# Reshaping a nanobody against a DUF4286 protein

The target is a small DUF4286 family protein from an Alphaproteobacteria bacterium. The site pairs a helix with the neighboring strands and loops.

Target sequence: MLYIVEIPIDGGDLTARMAQMRTWLDHLRYQPGALRSSSAGGKVVFRVEFMVEAEARAFAQAFGGRVLGAAAA

Starting nanobody: QVQLQESGGGLVQAGGSLRLTCALSERSLGILALGWFRQPPGKEREFVASLDWFNDNTHYTDSVKGRFTISRDNAENTLYLQMNSLKTEDTAVYYCAAAEAIYYSGARSYDYWGQGTQVTVSS

This is the structural model for those sequences.
Amino acid sequence: MLYIVEIPIDGGDLTARMAQMRTWLDHLRYQPGALRSSSAGGKVVFRVEFMVEAEARAFAQAFGGRVLGAAAA
Amino acid sequence: QVQLQESGGGLVQAGGSLRLTCALSERSLGILALGWFRQPPGKEREFVASLDWFNDNTHYTDSVKGRFTISRDNAENTLYLQMNSLKTEDTAVYYCAAAEAIYYSGARSYDYWGQGTQVTVSS
Repeated sequence: MLYIVEIPIDGGDLTARMAQMRTWLDHLRYQPGALRSSSAGGKVVFRVEFMVEAEARAFAQAFGGRVLGAAAA
Repeated sequence: QVQLQESGGGLVQAGGSLRLTCALSERSLGILALGWFRQPPGKEREFVASLDWFNDNTHYTDSVKGRFTISRDNAENTLYLQMNSLKTEDTAVYYCAAAEAIYYSGARSYDYWGQGTQVTVSS
């Protein structure tokens, strides 16, 4: 069961945002699976896949995202 | 759909330099990893270098460390490979590659590939 956190990147430095996410994940020893991006109209949405719901919810709160509904892996 | 086009290949003497360029289409805003691969004559395609948004790291195969530098210009949507101190064993078709998905474990699966540019290093 995958828990997908969607984080819109609304301006700013994507590289810096990803570095902050990596540092936060490493500190808490969370290890998500795939990280995916999508773009439309010059805007980027970042999606991070978690196997653990509690980790997904903590990540979403920390970075201003939302947990999408659970999806079968 | 991301499209990749390599350029800058050619014939160069050993010890020389070349700079390869990979132009990415404007639909590349969501690319999370970029890499260079090469296929020497009669051999399988092999990894050369990668640049990774999530890890903030460059990676190089051992045979090119200290001689090759991978870089990206986000404003121009372009990937580069600076190749210095070229050797005859660097002769290959060079490909750029891009991924829209990366893995926290470090595994990579490149989704898009260029058509390649020939680099020939003469002695």

All structures and binding effects here come from computation, and none is an experimental finding. Residues are numbered sequentially along each chain, not by an antibody scheme. Mutations are always in the binder, and each mutant is built on and compared with the best design so far.

## 1. What do F54V and Y103R do?

F54, in CDR2, packs against target M18, R22 and L35, while Y103, in CDR3, rests on target A34. The predicted effect is negative, and no reliable pose emerges. Losing either aromatic ring could be responsible.

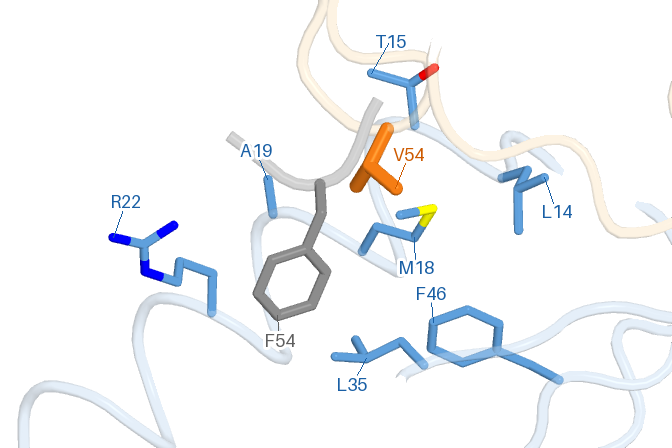
F54V overlaid on the earlier pose near target M18, R22 and L35, with the old side chain gray, the new one orange and the target blue. Throughout, dashed lines are the polar contacts of just the one model drawn; the discussion ignores those that don't recur across predictions.

## 2. How does I31T fare?

I31, in CDR1, only grazes target S37. Threonine has a negative predicted effect and leaves the pose uncertain. So faint a contact does not explain the result.

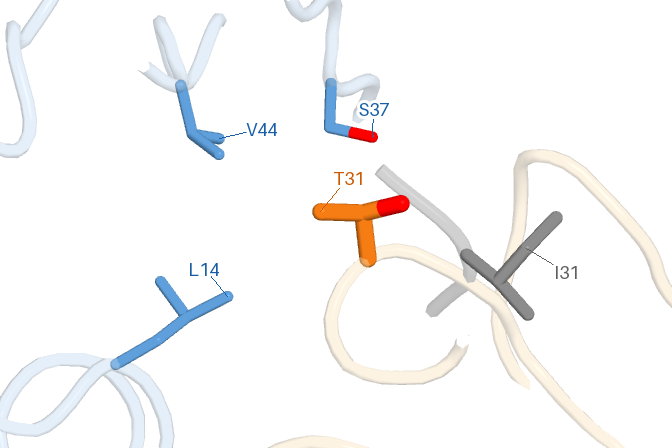
I31T overlaid on the earlier pose near target L14, S37 and V44.

## 3. What about W53Y, F54Q and Y104E?

W53 and F54 both lean on target M18. Y104, in CDR3, packs on target Q31 and P32, hydrogen-bonds to D26 and pairs its backbone with G33. The predicted effect is strongly negative, with no dependable pose. Trading two rings for polar side chains probably removes too much packing surface.

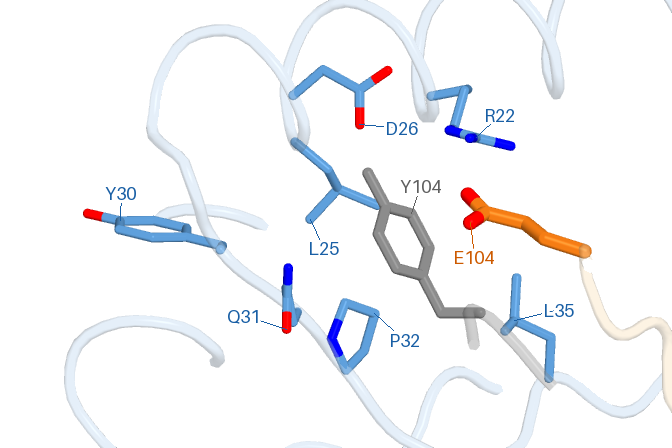
Y104E overlaid on the earlier pose near target D26, Q31 and P32.

## 4. What comes of D56E, E100N and Y104F?

D56, in CDR2, has no lasting contact. E100, in CDR3, pairs backbones with target S37, and Y104 offers its hydroxyl to target D26. The predicted effect is positive, and all three mutations carry forward.

E56 stays free and N100 keeps the backbone bond. F104 gives up target D26 but packs on L25, P32, A34 and L35, still bonded to G33. Binder Y103 gains target R36, while binder L32 loses target F46. Dropping the hydroxyl may let the ring settle among nonpolar neighbors, though no mutation is isolated.

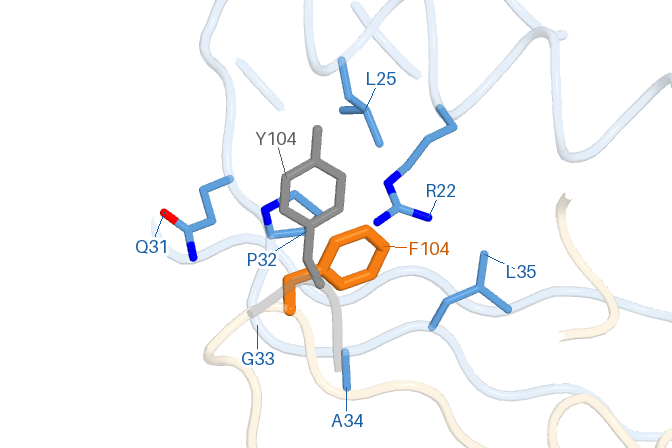
Y104F beside target L25, P32, A34 and L35.

## 5. What does R108E do?

R108, in CDR3, makes no steady contact with the target. Reversing its charge has a negative predicted effect. E108 makes none either, but binder F54 shifts from target L35 toward L14 and T15, suggesting an indirect cost.

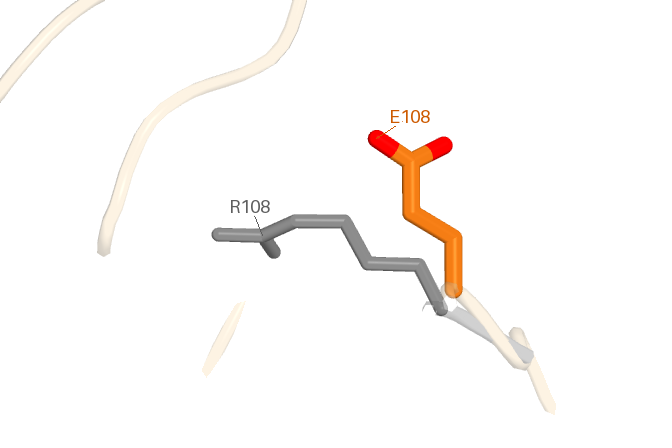
R108E, with no target residue close enough to show.

## 6. How do R27K, G30R and I31L fare?

In CDR1, R27 brushes target G41 and G42, G30 hydrogen-bonds through its backbone to target S37, and I31 grazes that serine. The predicted effect is neutral, so the best design so far stands.

R30 keeps the backbone bond, adds one to target S39 and packs on V44, while K27 and L31 drift out of contact. Binder L29 and L32 pick up target L14 and F46, respectively. Extra contacts do not guarantee a better design.

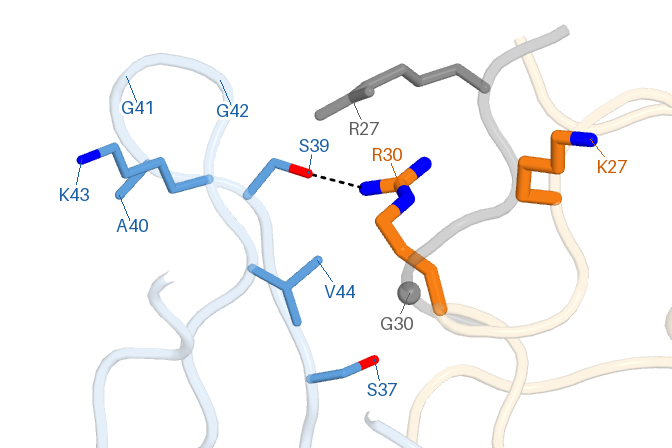
G30R and R27K near target S37, S39, G42 and V44.

## 7. What happens with Y103M and F104Y?

Y103 packs on target A34 and R36 and hydrogen-bonds to the latter. F104 lies against target L25, P32, A34 and L35. Together, the swaps have a negative predicted effect.

M103 touches target G33 and A34 but loses R36. Y104 hydrogen-bonds to target R22 and D26 while leaving A34 and L35. The new polar bonds apparently cannot repay the lost contacts along the strand.

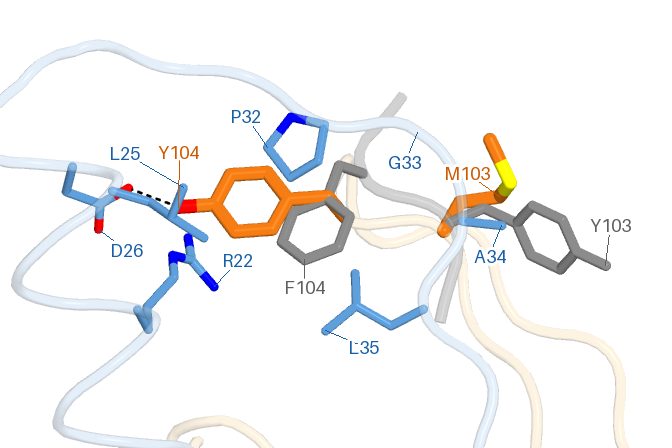
F104Y and Y103M near target R22, D26, A34 and L35.

## 8. What about I102L and F104R?

I102, in CDR3, pairs backbones with target L35, and F104 covers the nearby nonpolar patch. The predicted effect is large and negative, and the pose becomes unreliable. Arginine probably suits that patch poorly, though losing isoleucine's strand-favoring shape may also matter.

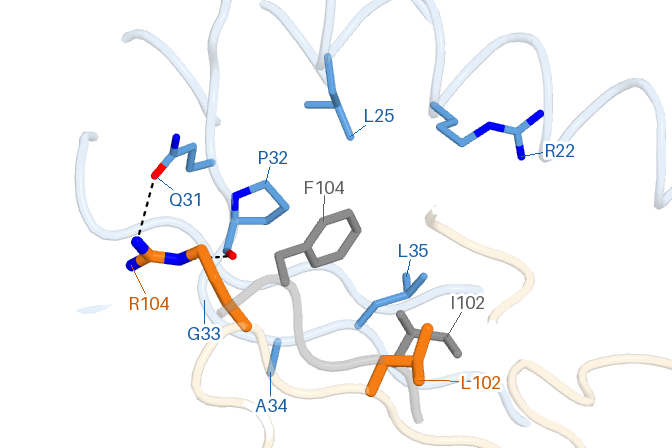
F104R and I102L near target L25, P32 and L35.

## 9. What do L32M, N100R and S105L do?

L32, in CDR1, packs on target M18, L35, R36 and S37. N100 bonds to the target S37 backbone, and S105, in CDR3, skims target G33. The predicted effect is sharply negative, with no trustworthy pose. Longer side chains may crowd the strand, but the blame cannot be divided.

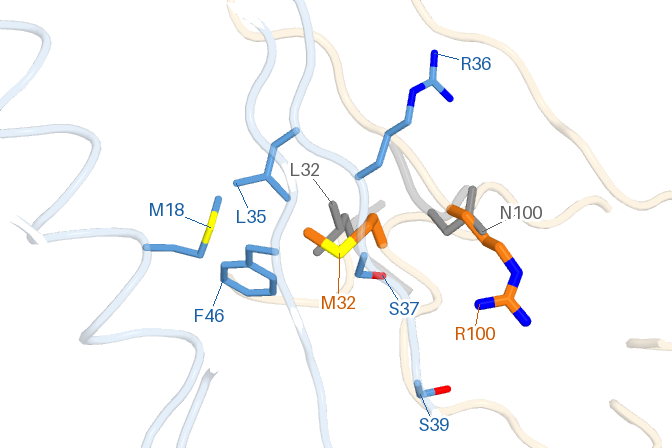
L32M and N100R near target M18, R36 and S37.

## 10. How do G30V and Y103L fare?

G30 offers target S37 only a backbone bond, while Y103 engages target A34 and R36. The pair's predicted effect is negative. V30 keeps its bond and packs on target L14, S37, V44 and F46, but L103 scarcely reaches the strand. Losing tyrosine's grip may outweigh the added packing.

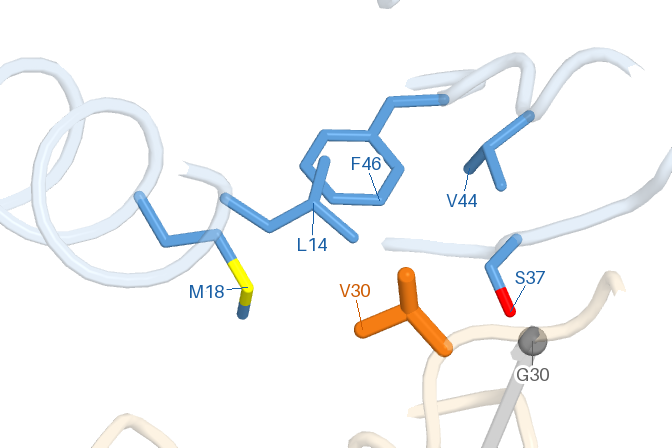
G30V beside target L14, S37, V44 and F46.

## 11. What does L32T do?

L32 spans target M18 on the helix and L35 through S37 on the strand. This one mutation has a strongly negative predicted effect, leaving no convincing pose. Threonine is shorter and more polar, so it likely fills this space poorly.

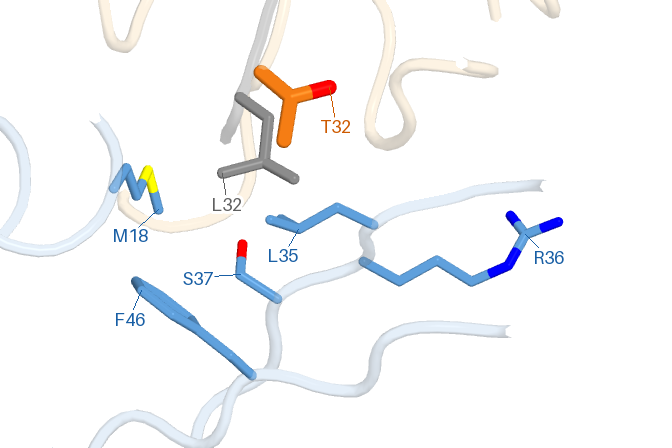
L32T near target M18, L35, R36 and S37.

## 12. What comes of G30L and Y103K?

Again, G30 bonds to target S37 and Y103 to target R36. The predicted effect comes out negative. L30 keeps its bond and packs on target L14, S37 and F46, but K103 loses R36, and binder F54 slips off target L35. Lysine lacks the ring and may be repelled by the arginine.

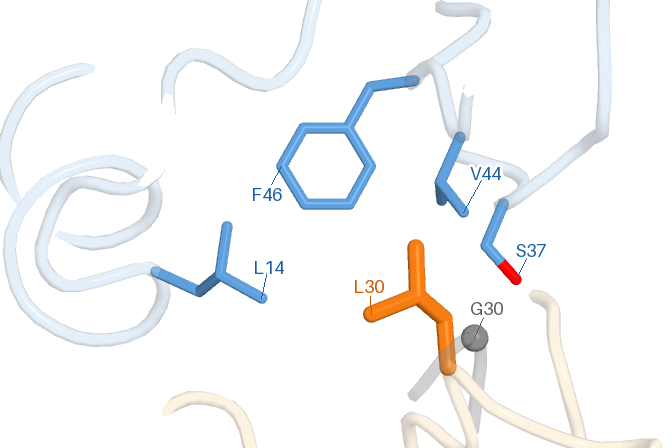
G30L beside target L14, S37 and F46.

## 13. What about W53L and R108E?

W53 now only brushes target T15, and R108 has no steady partner. Here the predicted effect is positive, and both mutations are kept.

L53 grazes target M18 and E108 stays free. Binder E56 forms a salt bridge with target R22, and binder L32 trades target M18 for F46. Since R108E alone was unfavorable, W53L is the likely helper, perhaps because a smaller side chain lets CDR2 settle against the helix.

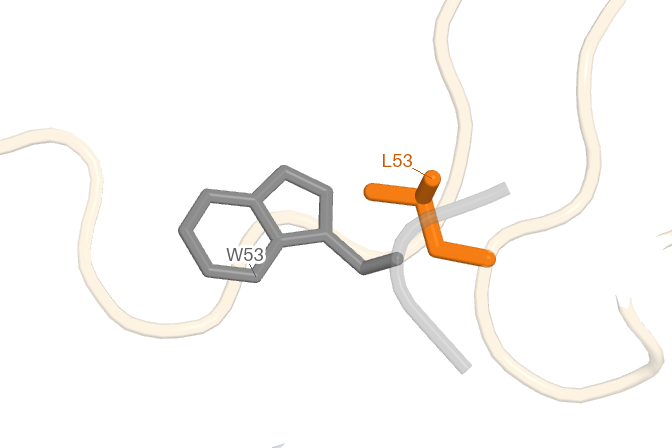
W53L, with no target residue close enough to show.

## 14. How does F54E fare?

F54 now nestles among target M18, M21, R22, L25 and L35, with a backbone hydrogen bond to R22. Glutamate has a large negative predicted effect.

E54 makes a salt bridge with target R22 and packs on T15 and M18, but abandons M21, L25 and L35. Binder L32 also leaves the strand. A charge pair seems a poor substitute for a ring in a hydrophobic pocket.

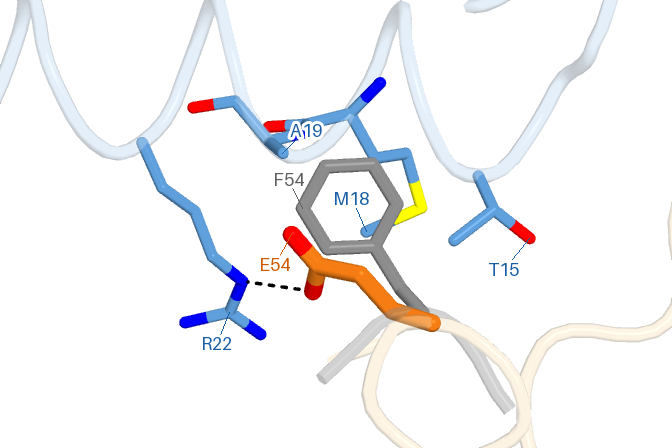
F54E near target T15, M18 and R22, with the earlier binder overlaid on the new pose.

## 15. What does A33Q do?

Binder A33, in CDR1, has no lasting contact with the target. The predicted effect of glutamine is positive, and it joins the best design so far. Q33 has no lasting contact either, so the interface does not explain the gain.

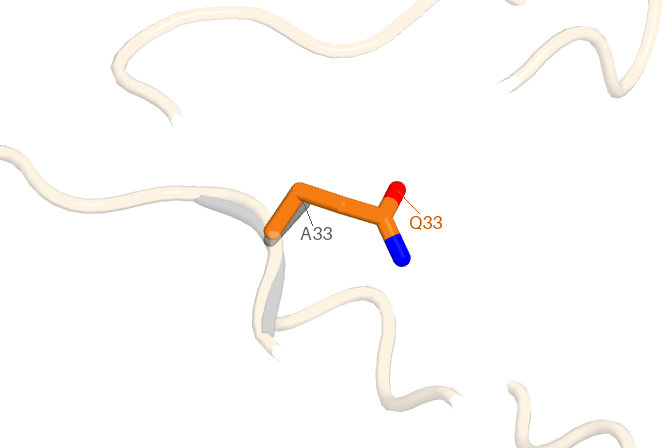
A33Q, with no target residue close enough to show.

## 16. What happens with L32F and F54L?

L32 rests on target L35 and R36, and F54 fills the pocket beside the helix. Exchanging their side chains has a strongly negative predicted effect, and no pose is assured. Both remain hydrophobic, which suggests that shape matters too.

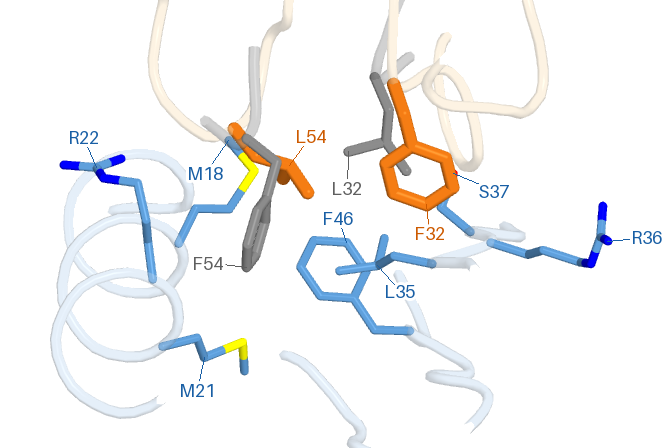
F54L and L32F overlaid on the earlier pose near target M18, L35 and R36.

## 17. What about F54D, I102F and Y103E?

F54 occupies its pocket, I102 packs and pairs with target L35, and Y103 holds target A34 and R36. The predicted effect is heavily negative.

D54 sits on target T15, M18 and A19, and both it and binder D52 form salt bridges with target R22. F102 keeps its backbone bond but turns to target M18 and R22. E103 barely meets the strand, and binder L32 leaves it. Again, salt bridges appear unable to replace the original packing.

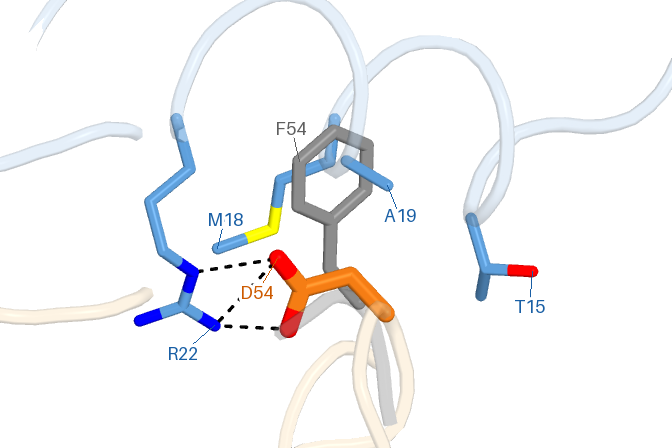
F54D near target M18, A19 and R22, with the earlier binder overlaid on the new pose.

## 18. How do L29Q, A101V and Y103P fare?

L29, in CDR1, skims target S39, G42 and V44, while A101 and Y103, in CDR3, pack on target R36. The predicted effect is negative by a wide margin.

Q29 stays peripheral and V101 keeps its contact, but P103 only grazes target A34. Binder N100 and F104 each lose a hydrogen bond, to target S37 and Q31 respectively. Proline's rigid backbone may distort this stretch.

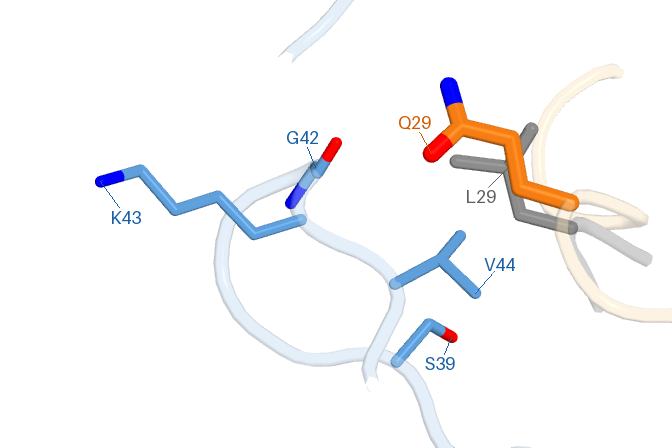
L29Q near target S39, G42 and V44.

## 19. What does F54V do alone?

F54 reaches from target M18, M21, R22 and L25 across to L35. With valine, the predicted effect is strongly negative and the pose is unresolved. Valine is hydrophobic but probably too short to span the pocket.

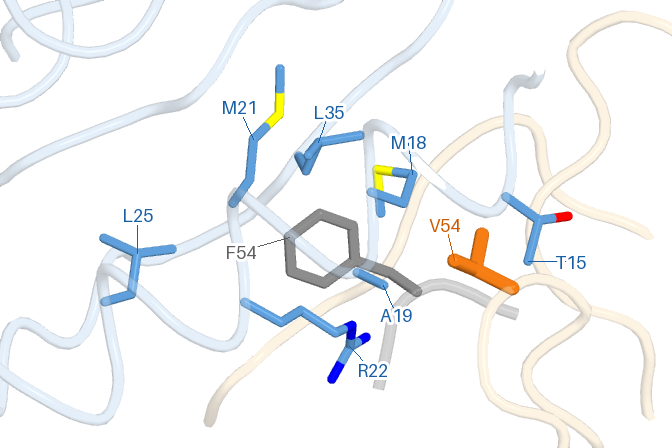
F54V overlaid on the earlier pose near target M18, M21, L25 and L35.

## What the target wants

The best design overall is mutant 15, carrying A33Q, W53L, D56E, E100N, Y104F and R108E. It is predicted to be far better than the start, with a confidently modelled interface.

Final nanobody: QVQLQESGGGLVQAGGSLRLTCALSERSLGILQLGWFRQPPGKEREFVASLDLFNENTHYTDSVKGRFTISRDNAENTLYLQMNSLKTEDTAVYYCAAANAIYFSGAESYDYWGQGTQVTVSS

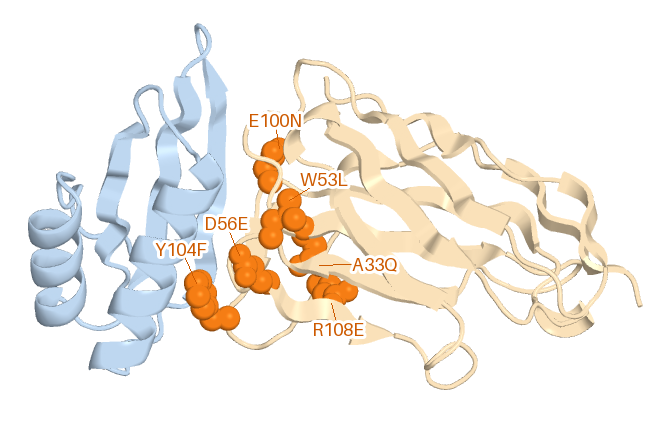
The final complex, with the target pale blue, the binder pale orange and the changed side chains as orange spheres.

The predictions favor a CDR3 that runs along the target strand, with binder N100, I102 and F104 pairing backbones with target S37, L35 and G33. Binder G30 adds a backbone bond to target S37, and binder A101 packs on target R36.

Single mutations give the clearest side-chain lessons: keep a large hydrophobic ring at binder position 54, between the target's helix and L35, and leucine at binder position 32. Combined mutations suggest tyrosine at binder 103 against target R36, phenylalanine at 104 on the nonpolar patch, and leucine over tryptophan at 53. Binder Q33 is favored for reasons the contacts do not reveal.

Target R22 accepts a salt bridge from binder E56, but the predictions discourage gaining one at the expense of binder F54. They also disfavor charge at binder 104, proline within the paired stretch, and trading Y103 for extra CDR1 packing.